The target was thioredoxin from Candidatus Parvarchaeota.

Target sequence: MAENLDESTFHQTLKDTDLALVDFWAEWCMPCKMLEPVLAEVEKEMSGKLKFFRLNVDENPNIASEYGIEGIPTLIVFKQGKPLNAIVGFRPKAQLEKDINESIN

Starting binder sequence: DLELLERLRRERDPRRRVRLARELRRRTKGSVDEEVREDFEDYARAKNPAVERILVSRIRRALRRAAQ

In silico complex, binder last:
Amino acid sequence: MAENLDESTFHQTLKDTDLALVDFWAEWCMPCKMLEPVLAEVEKEMSGKLKFFRLNVDENPNIASEYGIEGIPTLIVFKQGKPLNAIVGFRPKAQLEKDINESIN
Amino acid sequence: DLELLERLRRERDPRRRVRLARELRRRTKGSVDEEVREDFEDYARAKNPAVERILVSRIRRALRRAAQ
């Protein structure tokens, strides 16, 4: 499904990607788990528009700190490595699609 | 340079914000990674609060490292 990023791949991968969404998550985070199937549905519909990635904040605390992640799940939309928007907390599919479309359009 | 960033954060006039961002960029040539230096003006012009928060987090982190 979504490709996992880490400290060694995060910046270059996003710089080389036109539009990306990164899901900041952790294993203990139940709302993150609730979001997974929603993101899977959104990805099926939007993968032609942007690429989907994940970053585990426990395994990559320096990246999470760099981007000021204070709560999870947090979704950050990037264009060629530059942040366009952040979506904090769980969102149902329709709202998530609206928020993503507003970030990239 | 951290003090100058805090002045930028509090400045509400768009033109003064850009001037402060450009001053920060000039003063950090060679001491801060060029990719982060590109963020200074983006931060000054950002209107989305979520983007502002992300950019200031990256900038402050870089300025602290340069001061060590």
């Amino acid at each position: 499904m979504a490709e996992n990023l880490d400290e060694s791949t995060f910046h270059q991968t996003l710089k080389d990607t036109d539009l990306a969404l990164v899901d900041f998550w952790a294993e203990w985070c139940m709302p993150c788990k609730m979001l997974e199937p929603v993101l899977a549905e959104v990805e099926k519909e939007m993968s032609g528009k942007l690429k989907f990635f994940r970053l585990n904040v426990d395994e990559n605390p320096n990246i999470a700190s760099e981007y000021g992640i204070e709560g999870i799940p947090t979704l950050i939309v990037f264009k060629q490595g530059k942040p366009l928007n952040a979506i904090v907390g769980f969102r149902p599919k329709a709202q998530l699609e609206k928020d993503i479309n507003e970030s990239i359009n | 340079d951290l003090e100058l960033l805090e002045r930028l954060r509090r400045e509400r006039d768009p033109r003064r914000r850009v001037r402060l961002a450009r001053e920060l960029r000039r003063r950090t040539k060679g001491s801060v990674d060029e990719e982060v230096r590109e963020d200074f003006e983006d931060y000054a012009r950002a209107k989305n609060p979520a983007v502002e928060r992300i950019l200031v987090s990256r900038i402050r982190r870089a300025l602290r490292r340069a001061a060590q």

Every structure and binding outcome described here was predicted by computation, and none was measured.

The first step introduced Asp42Tyr + Val51Ala + Leu55Met + Arg58Trp into the starting binder, and the variant was predicted to bind much more weakly. In the starting design, binder Asp42 formed a salt bridge with target Lys82, Val51 packed against target Pro83 and Leu84, and Leu55 rested on that same proline. Binder Arg58 lay against target Glu66 and Tyr67 and paired its charge with the glutamate. The variant could not be placed reliably on the target. Losing charge pairs while reshaping the nonpolar contacts was probably too much at once, though no single substitution could be blamed. The starting design remained the current lead.

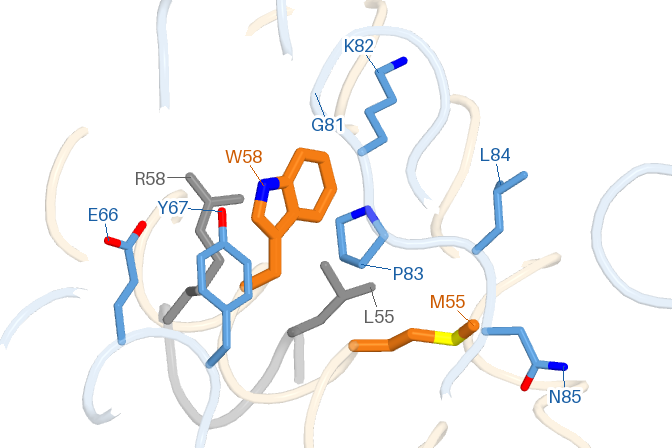
Binder substitutions Arg58Trp and Leu55Met near target Glu66, Tyr67 and Pro83, with old side chains in gray, new ones in orange and target residues in blue. Throughout, dashed lines are the polar contacts of just the one model drawn; some don't hold up in repeat predictions, and the text doesn't count them.

The next step, Glu38Asp + Ala50Gly, underperformed the current lead in silico. Glu38, in the binder's third helix, had formed a salt bridge with target Lys82, whereas aspartate, shorter by one methylene, made no lasting contact. Ala50, in the fourth helix, had packed against target Ala86, which glycine only grazed. Both substitutions shortened the binder's reach, and glycine also tends to destabilize helices, so either could have contributed.

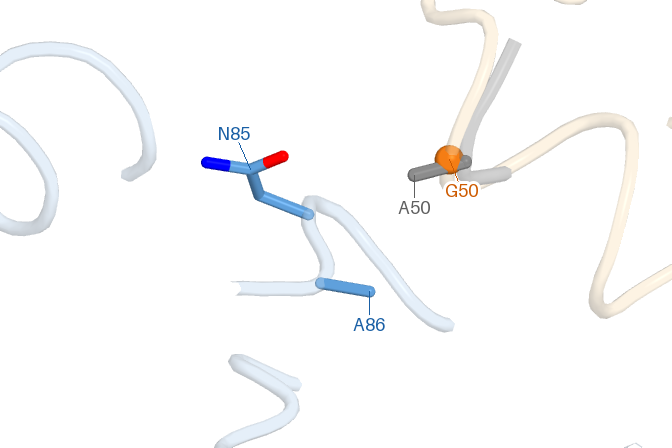
Binder substitution Ala50Gly beside target Asn85 and Ala86.

Glu38Asp + Asn48Leu was computed to be unfavorable. The binder's aspartate again fell short of a salt bridge, merely brushing target Lys82. Asn48, in the loop before the binder's fourth helix, had hydrogen-bonded to target Asn85. Leucine still lay against that residue but had no polar group with which to keep the bond. Since Glu38Asp was never tried alone, the cost could not be divided between the two.

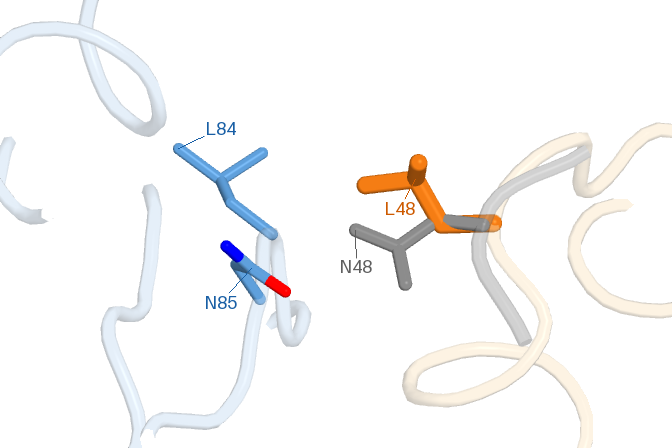
Binder substitution Asn48Leu next to target Leu84 and Asn85.

With Arg53Glu + Arg58Met, the binder was predicted to bind far more weakly, and no dependable complex emerged. Binder Arg53 had made only glancing contact with target Ala86 and Val88, while Arg58 had supplied the salt bridge to target Glu66. Methionine can mimic the aliphatic stem of arginine but not its charged tip. The pair also made the fourth helix more negative, which plausibly suited it poorly to a surface bearing target Glu66 and Glu70.

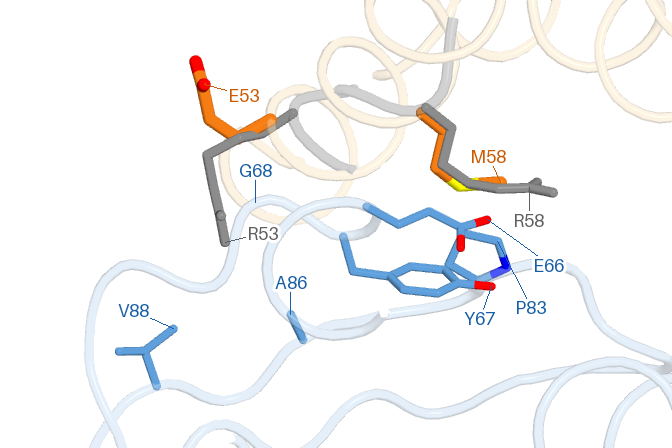
Binder substitutions Arg58Met and Arg53Glu, with target Glu66, Tyr67, Ala86 and Val88.

The single substitution Arg61Tyr was predicted to bind more tightly. Arg61, farther along the binder's fourth helix, had hydrogen-bonded to target Ser65 and packed against target Glu66. Tyrosine gave up the hydrogen bond and packed against both residues. A broad ring may have covered this part of the target's helix better than a flexible arginine, and an exposed hydrogen bond often adds little because water competes for it. The variant became the current lead.

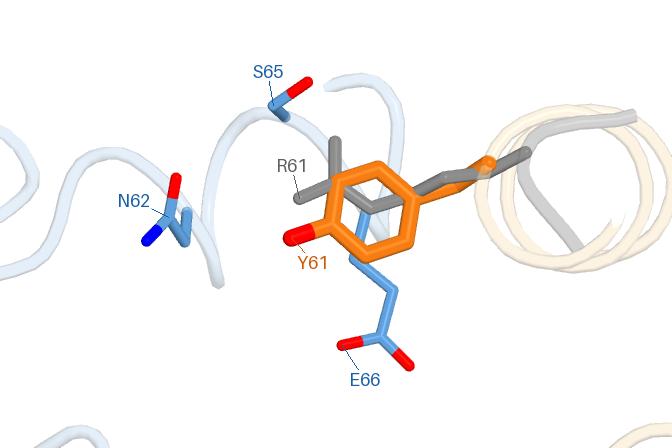
Binder substitution Arg61Tyr beside target Asn62, Ser65 and Glu66.

Leu55Ile was computed to be unfavorable relative to the current lead. Binder Leu55 had packed against target Pro83, but isoleucine hardly reached it. The two side chains have the same atoms and similar hydrophobicity, so shape was the likely difference: isoleucine branches next to the backbone, while leucine carries its branch farther out, where it could meet the proline ring.

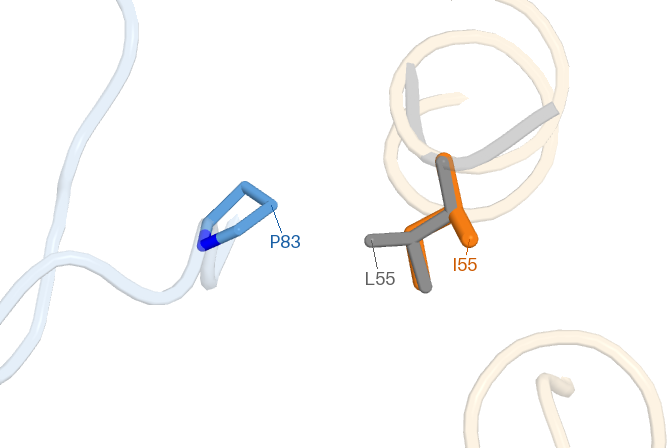
Binder substitution Leu55Ile opposite target Pro83.

In the following step, Arg58Tyr underperformed by a wide margin in silico. In the current lead, binder Arg58 packed against target Glu66 and Tyr67, formed a salt bridge and a backbone-to-backbone hydrogen bond with the glutamate, and hydrogen-bonded to the tyrosine. The substitution left no trustworthy binding pose, and because it was made alone, it showed how much the prediction depended on this arginine. The ring that had helped at binder position 61 apparently could not replace a long, positively charged hydrogen-bond donor here.

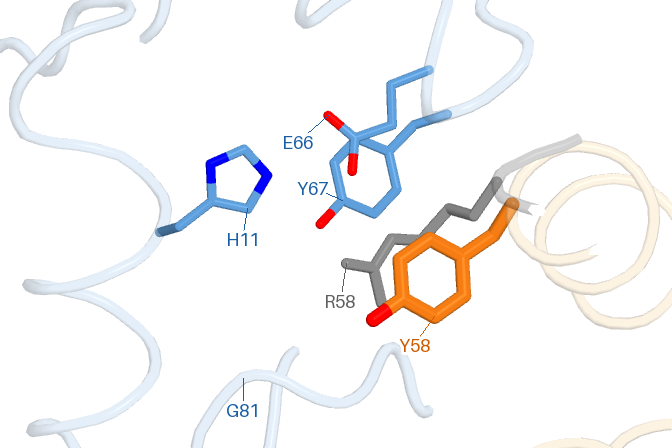
Binder substitution Arg58Tyr near target His11, Glu66 and Tyr67.

The variant carrying Ser57Thr + Arg58Lys was predicted to bind more weakly. Binder Ser57 had hydrogen-bonded to the backbone of target Ser65, Glu66 and Gly68, whereas threonine only skimmed that stretch, perhaps because its extra methyl group hindered a close approach. At binder position 58, lysine preserved the packing against target Glu66 and Tyr67 but lost the salt bridge and hydrogen bonds. Keeping a hydroxyl and a positive charge was not enough, which suggested that their exact geometry mattered.

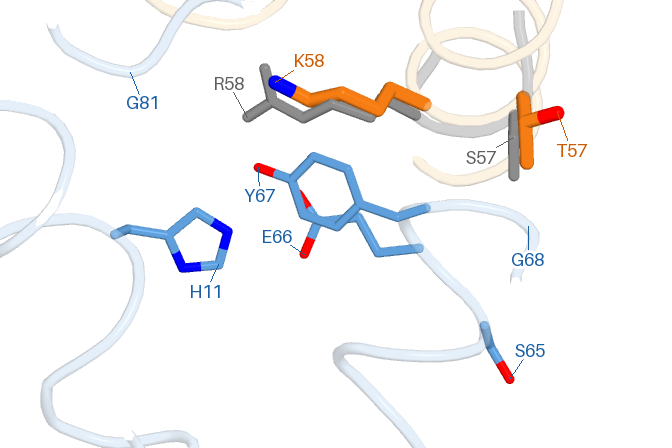
Binder substitutions Arg58Lys and Ser57Thr along target Ser65, Glu66, Tyr67 and Gly68.

Leu2Phe + Asp39Ala + Ala50Lys + Arg65Lys outperformed the current lead in silico. Binder Lys50 kept the packing against target Ala86 that alanine had provided and added a hydrogen bond to its backbone. Nearby, the unchanged binder Arg53 gained a salt bridge with target Glu70. Asp39Ala gave up a salt bridge to target Lys82, and binder positions 2 and 65 had no persistent target contact before or after. The new interactions may have outweighed the lost one, although no individual substitution could be credited. All four were carried forward.

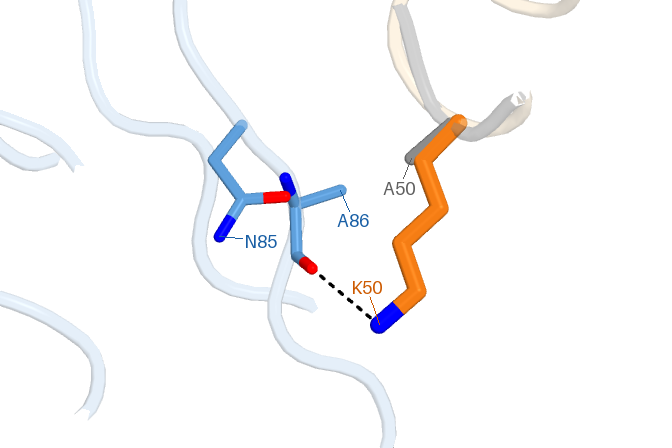
Binder substitution Ala50Lys beside target Asn85 and Ala86.

Asp42Tyr + Asn48Gln + Val51Tyr + Arg53Glu was computed to be strongly unfavorable, with no credible placement on the target. The substitutions removed the charge with which binder Asp42 paired with target Lys82 and reversed the one with which binder Arg53 paired with target Glu70. They also lengthened the side chain that hydrogen-bonded to target Asn85 and put a large ring where valine had fitted against target Pro83 and Leu84. Repulsion and crowding were both plausible causes.

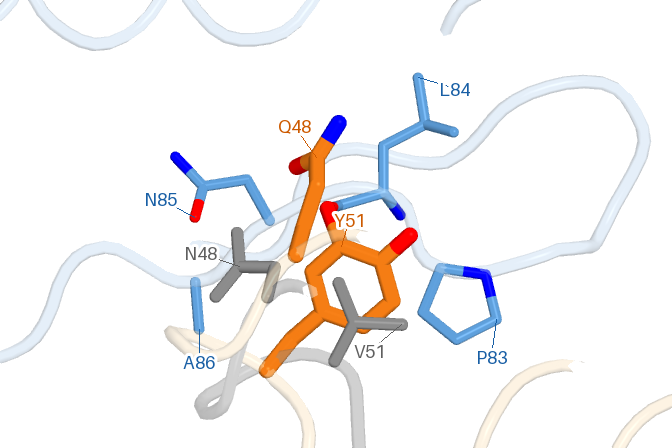
Binder substitutions Val51Tyr and Asn48Gln facing target Pro83, Leu84, Asn85 and Ala86.

For Asp33Pro + Val56Leu, the prediction was tighter binding. Neither binder position, 33 in a loop or 56 in the fourth helix, held a steady contact with the target before or after, though binder Arg53 gained a hydrogen bond to the backbone of target Gly68. Proline can stiffen a loop and leucine favors helices more than valine does, so the benefit may have come indirectly through the binder's own structure. This variant took over as the current lead.

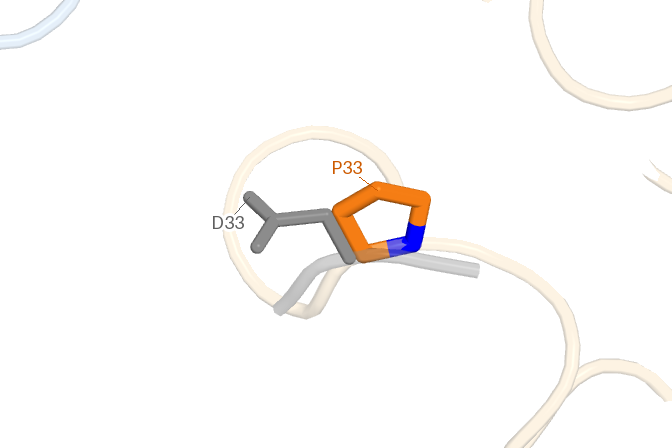
Binder substitution Asp33Pro, with no target residue close enough to be drawn.

Glu35Asp was computed to be essentially neutral. Glu35, in the binder's third helix, had no sustained contact with the target, and aspartate only brushed target His11. Shortening a peripheral side chain while keeping its charge seemed to matter little, and the current lead was retained.

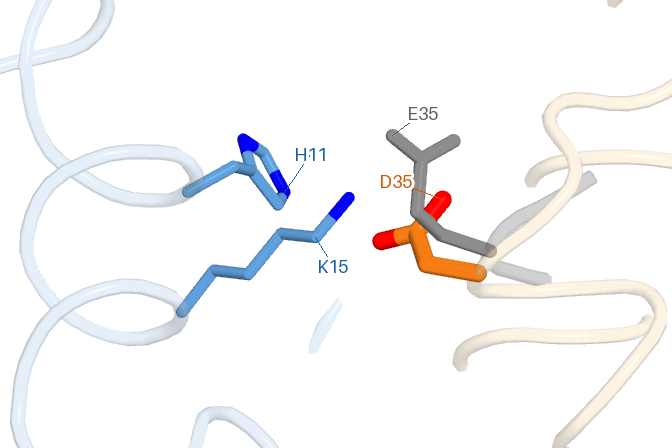
Binder substitution Glu35Asp near target His11 and Lys15.

The step combining Arg53Tyr + Ser57Leu + Arg58Tyr + Tyr61Leu was predicted to bind much more weakly and yielded no reliable pose. In the current lead, these binder positions together gripped the target from Ser65 to Glu70. The substitutions removed both arginines that paired with target glutamates, the serine hydroxyl that bonded to the target backbone, and the ring that covered target Ser65 and Glu66. Arg58Tyr had been very costly by itself, so the effects of the others could not be judged.

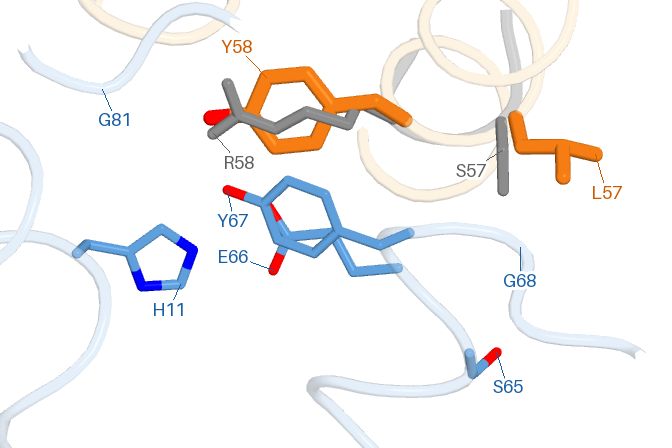
Binder substitutions Arg58Tyr and Ser57Leu near target Ser65, Glu66, Tyr67 and Gly68, with the variant laid onto the earlier design's pose.

Glu35Asp + Phe40Met + Arg45Tyr + Glu52Gln was computed to be favorable. Binder Asp35 again just grazed target His11, while binder positions 40 and 45 in the third helix and 52 in the fourth stayed out of regular contact with the target. Since Glu35Asp alone had been neutral, the gain presumably involved the other substitutions, but the contacts did not explain it. All four entered the current lead.

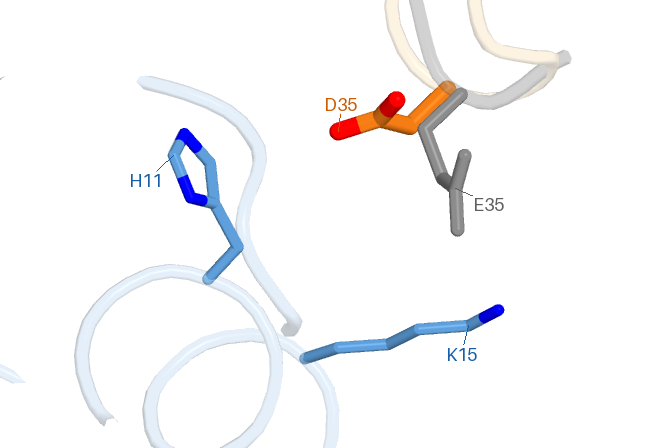
Binder substitution Glu35Asp, with target His11 and Lys15.

Asn48Glu + Ser57Gln substantially underperformed the current lead in silico. Glutamate at binder position 48 lost the hydrogen bond to target Asn85 and found no stable contact in its place. Binder Gln57 still bonded to the backbone of target Ser65, but it lost serine's bond to target Glu66 and merely packed against target Gly68. The salt bridge between binder Arg53 and target Glu70 disappeared too, suggesting that the longer side chains had disturbed the seating of the fourth helix.

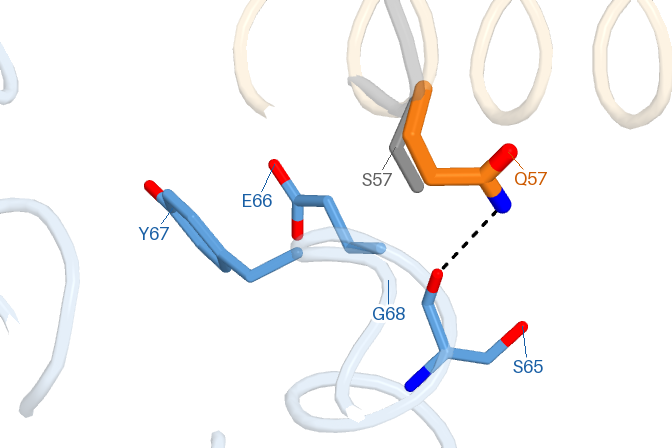
Binder substitution Ser57Gln against target Ser65, Glu66, Tyr67 and Gly68.

With Glu38Leu + Asn48Trp + Val51Arg + Ile54Tyr, binding was predicted to be far weaker, and the complex could not be modelled with confidence. Binder Glu38 had by then been only in marginal contact with target Lys82, but Asn48 still hydrogen-bonded to target Asn85. Binder Val51 had sat against target Pro83 and Leu84, and Ile54 against target Tyr67, Ile76 and Pro83. A charged arginine and bulky rings probably fitted poorly in and around this nonpolar patch, though their separate effects were unknown.

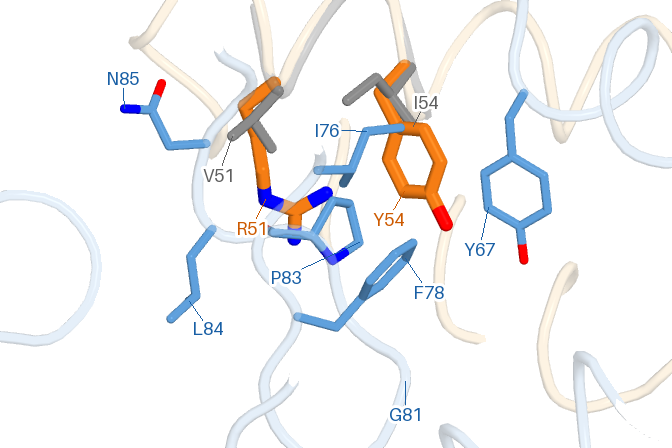
Binder substitutions Ile54Tyr and Val51Arg near target Tyr67, Ile76, Pro83 and Leu84, with the variant laid onto the earlier design's pose.

The best design overall therefore combined Arg61Tyr, Leu2Phe + Asp39Ala + Ala50Lys + Arg65Lys, Asp33Pro + Val56Leu, and Glu35Asp + Phe40Met + Arg45Tyr + Glu52Gln. It was predicted to bind far more tightly than the starting design, with a confidently modelled interface.

Final binder sequence: DFELLERLRRERDPRRRVRLARELRRRTKGSVPEDVREAMEDYAYAKNPKVQRILLSRIRYALRKAAQ

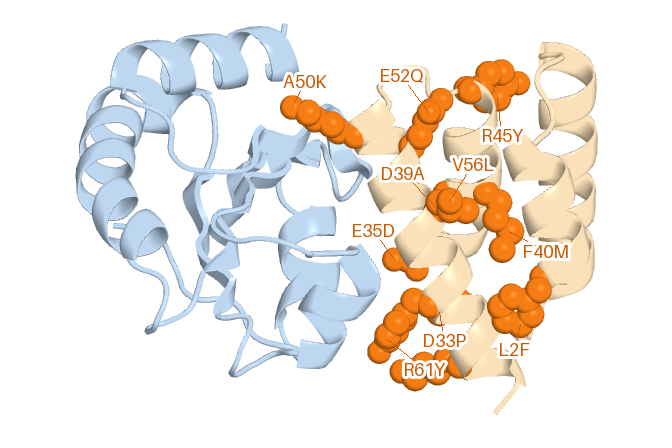
The whole final complex, with the target in pale blue, the binder in pale orange and side chains that differ from the start as orange spheres.

For this target, the predictions favored an interface carried mainly by the binder's fourth helix. Aliphatic Val51, Ile54 and Leu55 covered the patch formed by target Tyr67, Ile76, Pro83 and Leu84. Beside it, the preferred binder residues were Arg58 against target Glu66 and Tyr67, a small Ser57 bonding to the target backbone, an aromatic Tyr61 over target Ser65 and Glu66, and a positive Arg53 for target Glu70. On the other flank, binder Lys50 bonded to the backbone of target Ala86, Asn48 to target Asn85, and acidic Asp42 paired with target Lys82, while the salt bridge from binder Asp39 could be spared.

The clearest changes to avoid, judging from single substitutions, were tyrosine at binder position 58 and isoleucine at 55. With less certainty, because they were tried only in combination, the predictions also disfavored other replacements of Arg58, larger residues at 48, 54 and 57, resizing Val51, glycine at 50, aspartate at 38, and loss of the charges at 42 and 53. They favored keeping this network of shapes and polar contacts intact while varying its edges and the positions away from the target.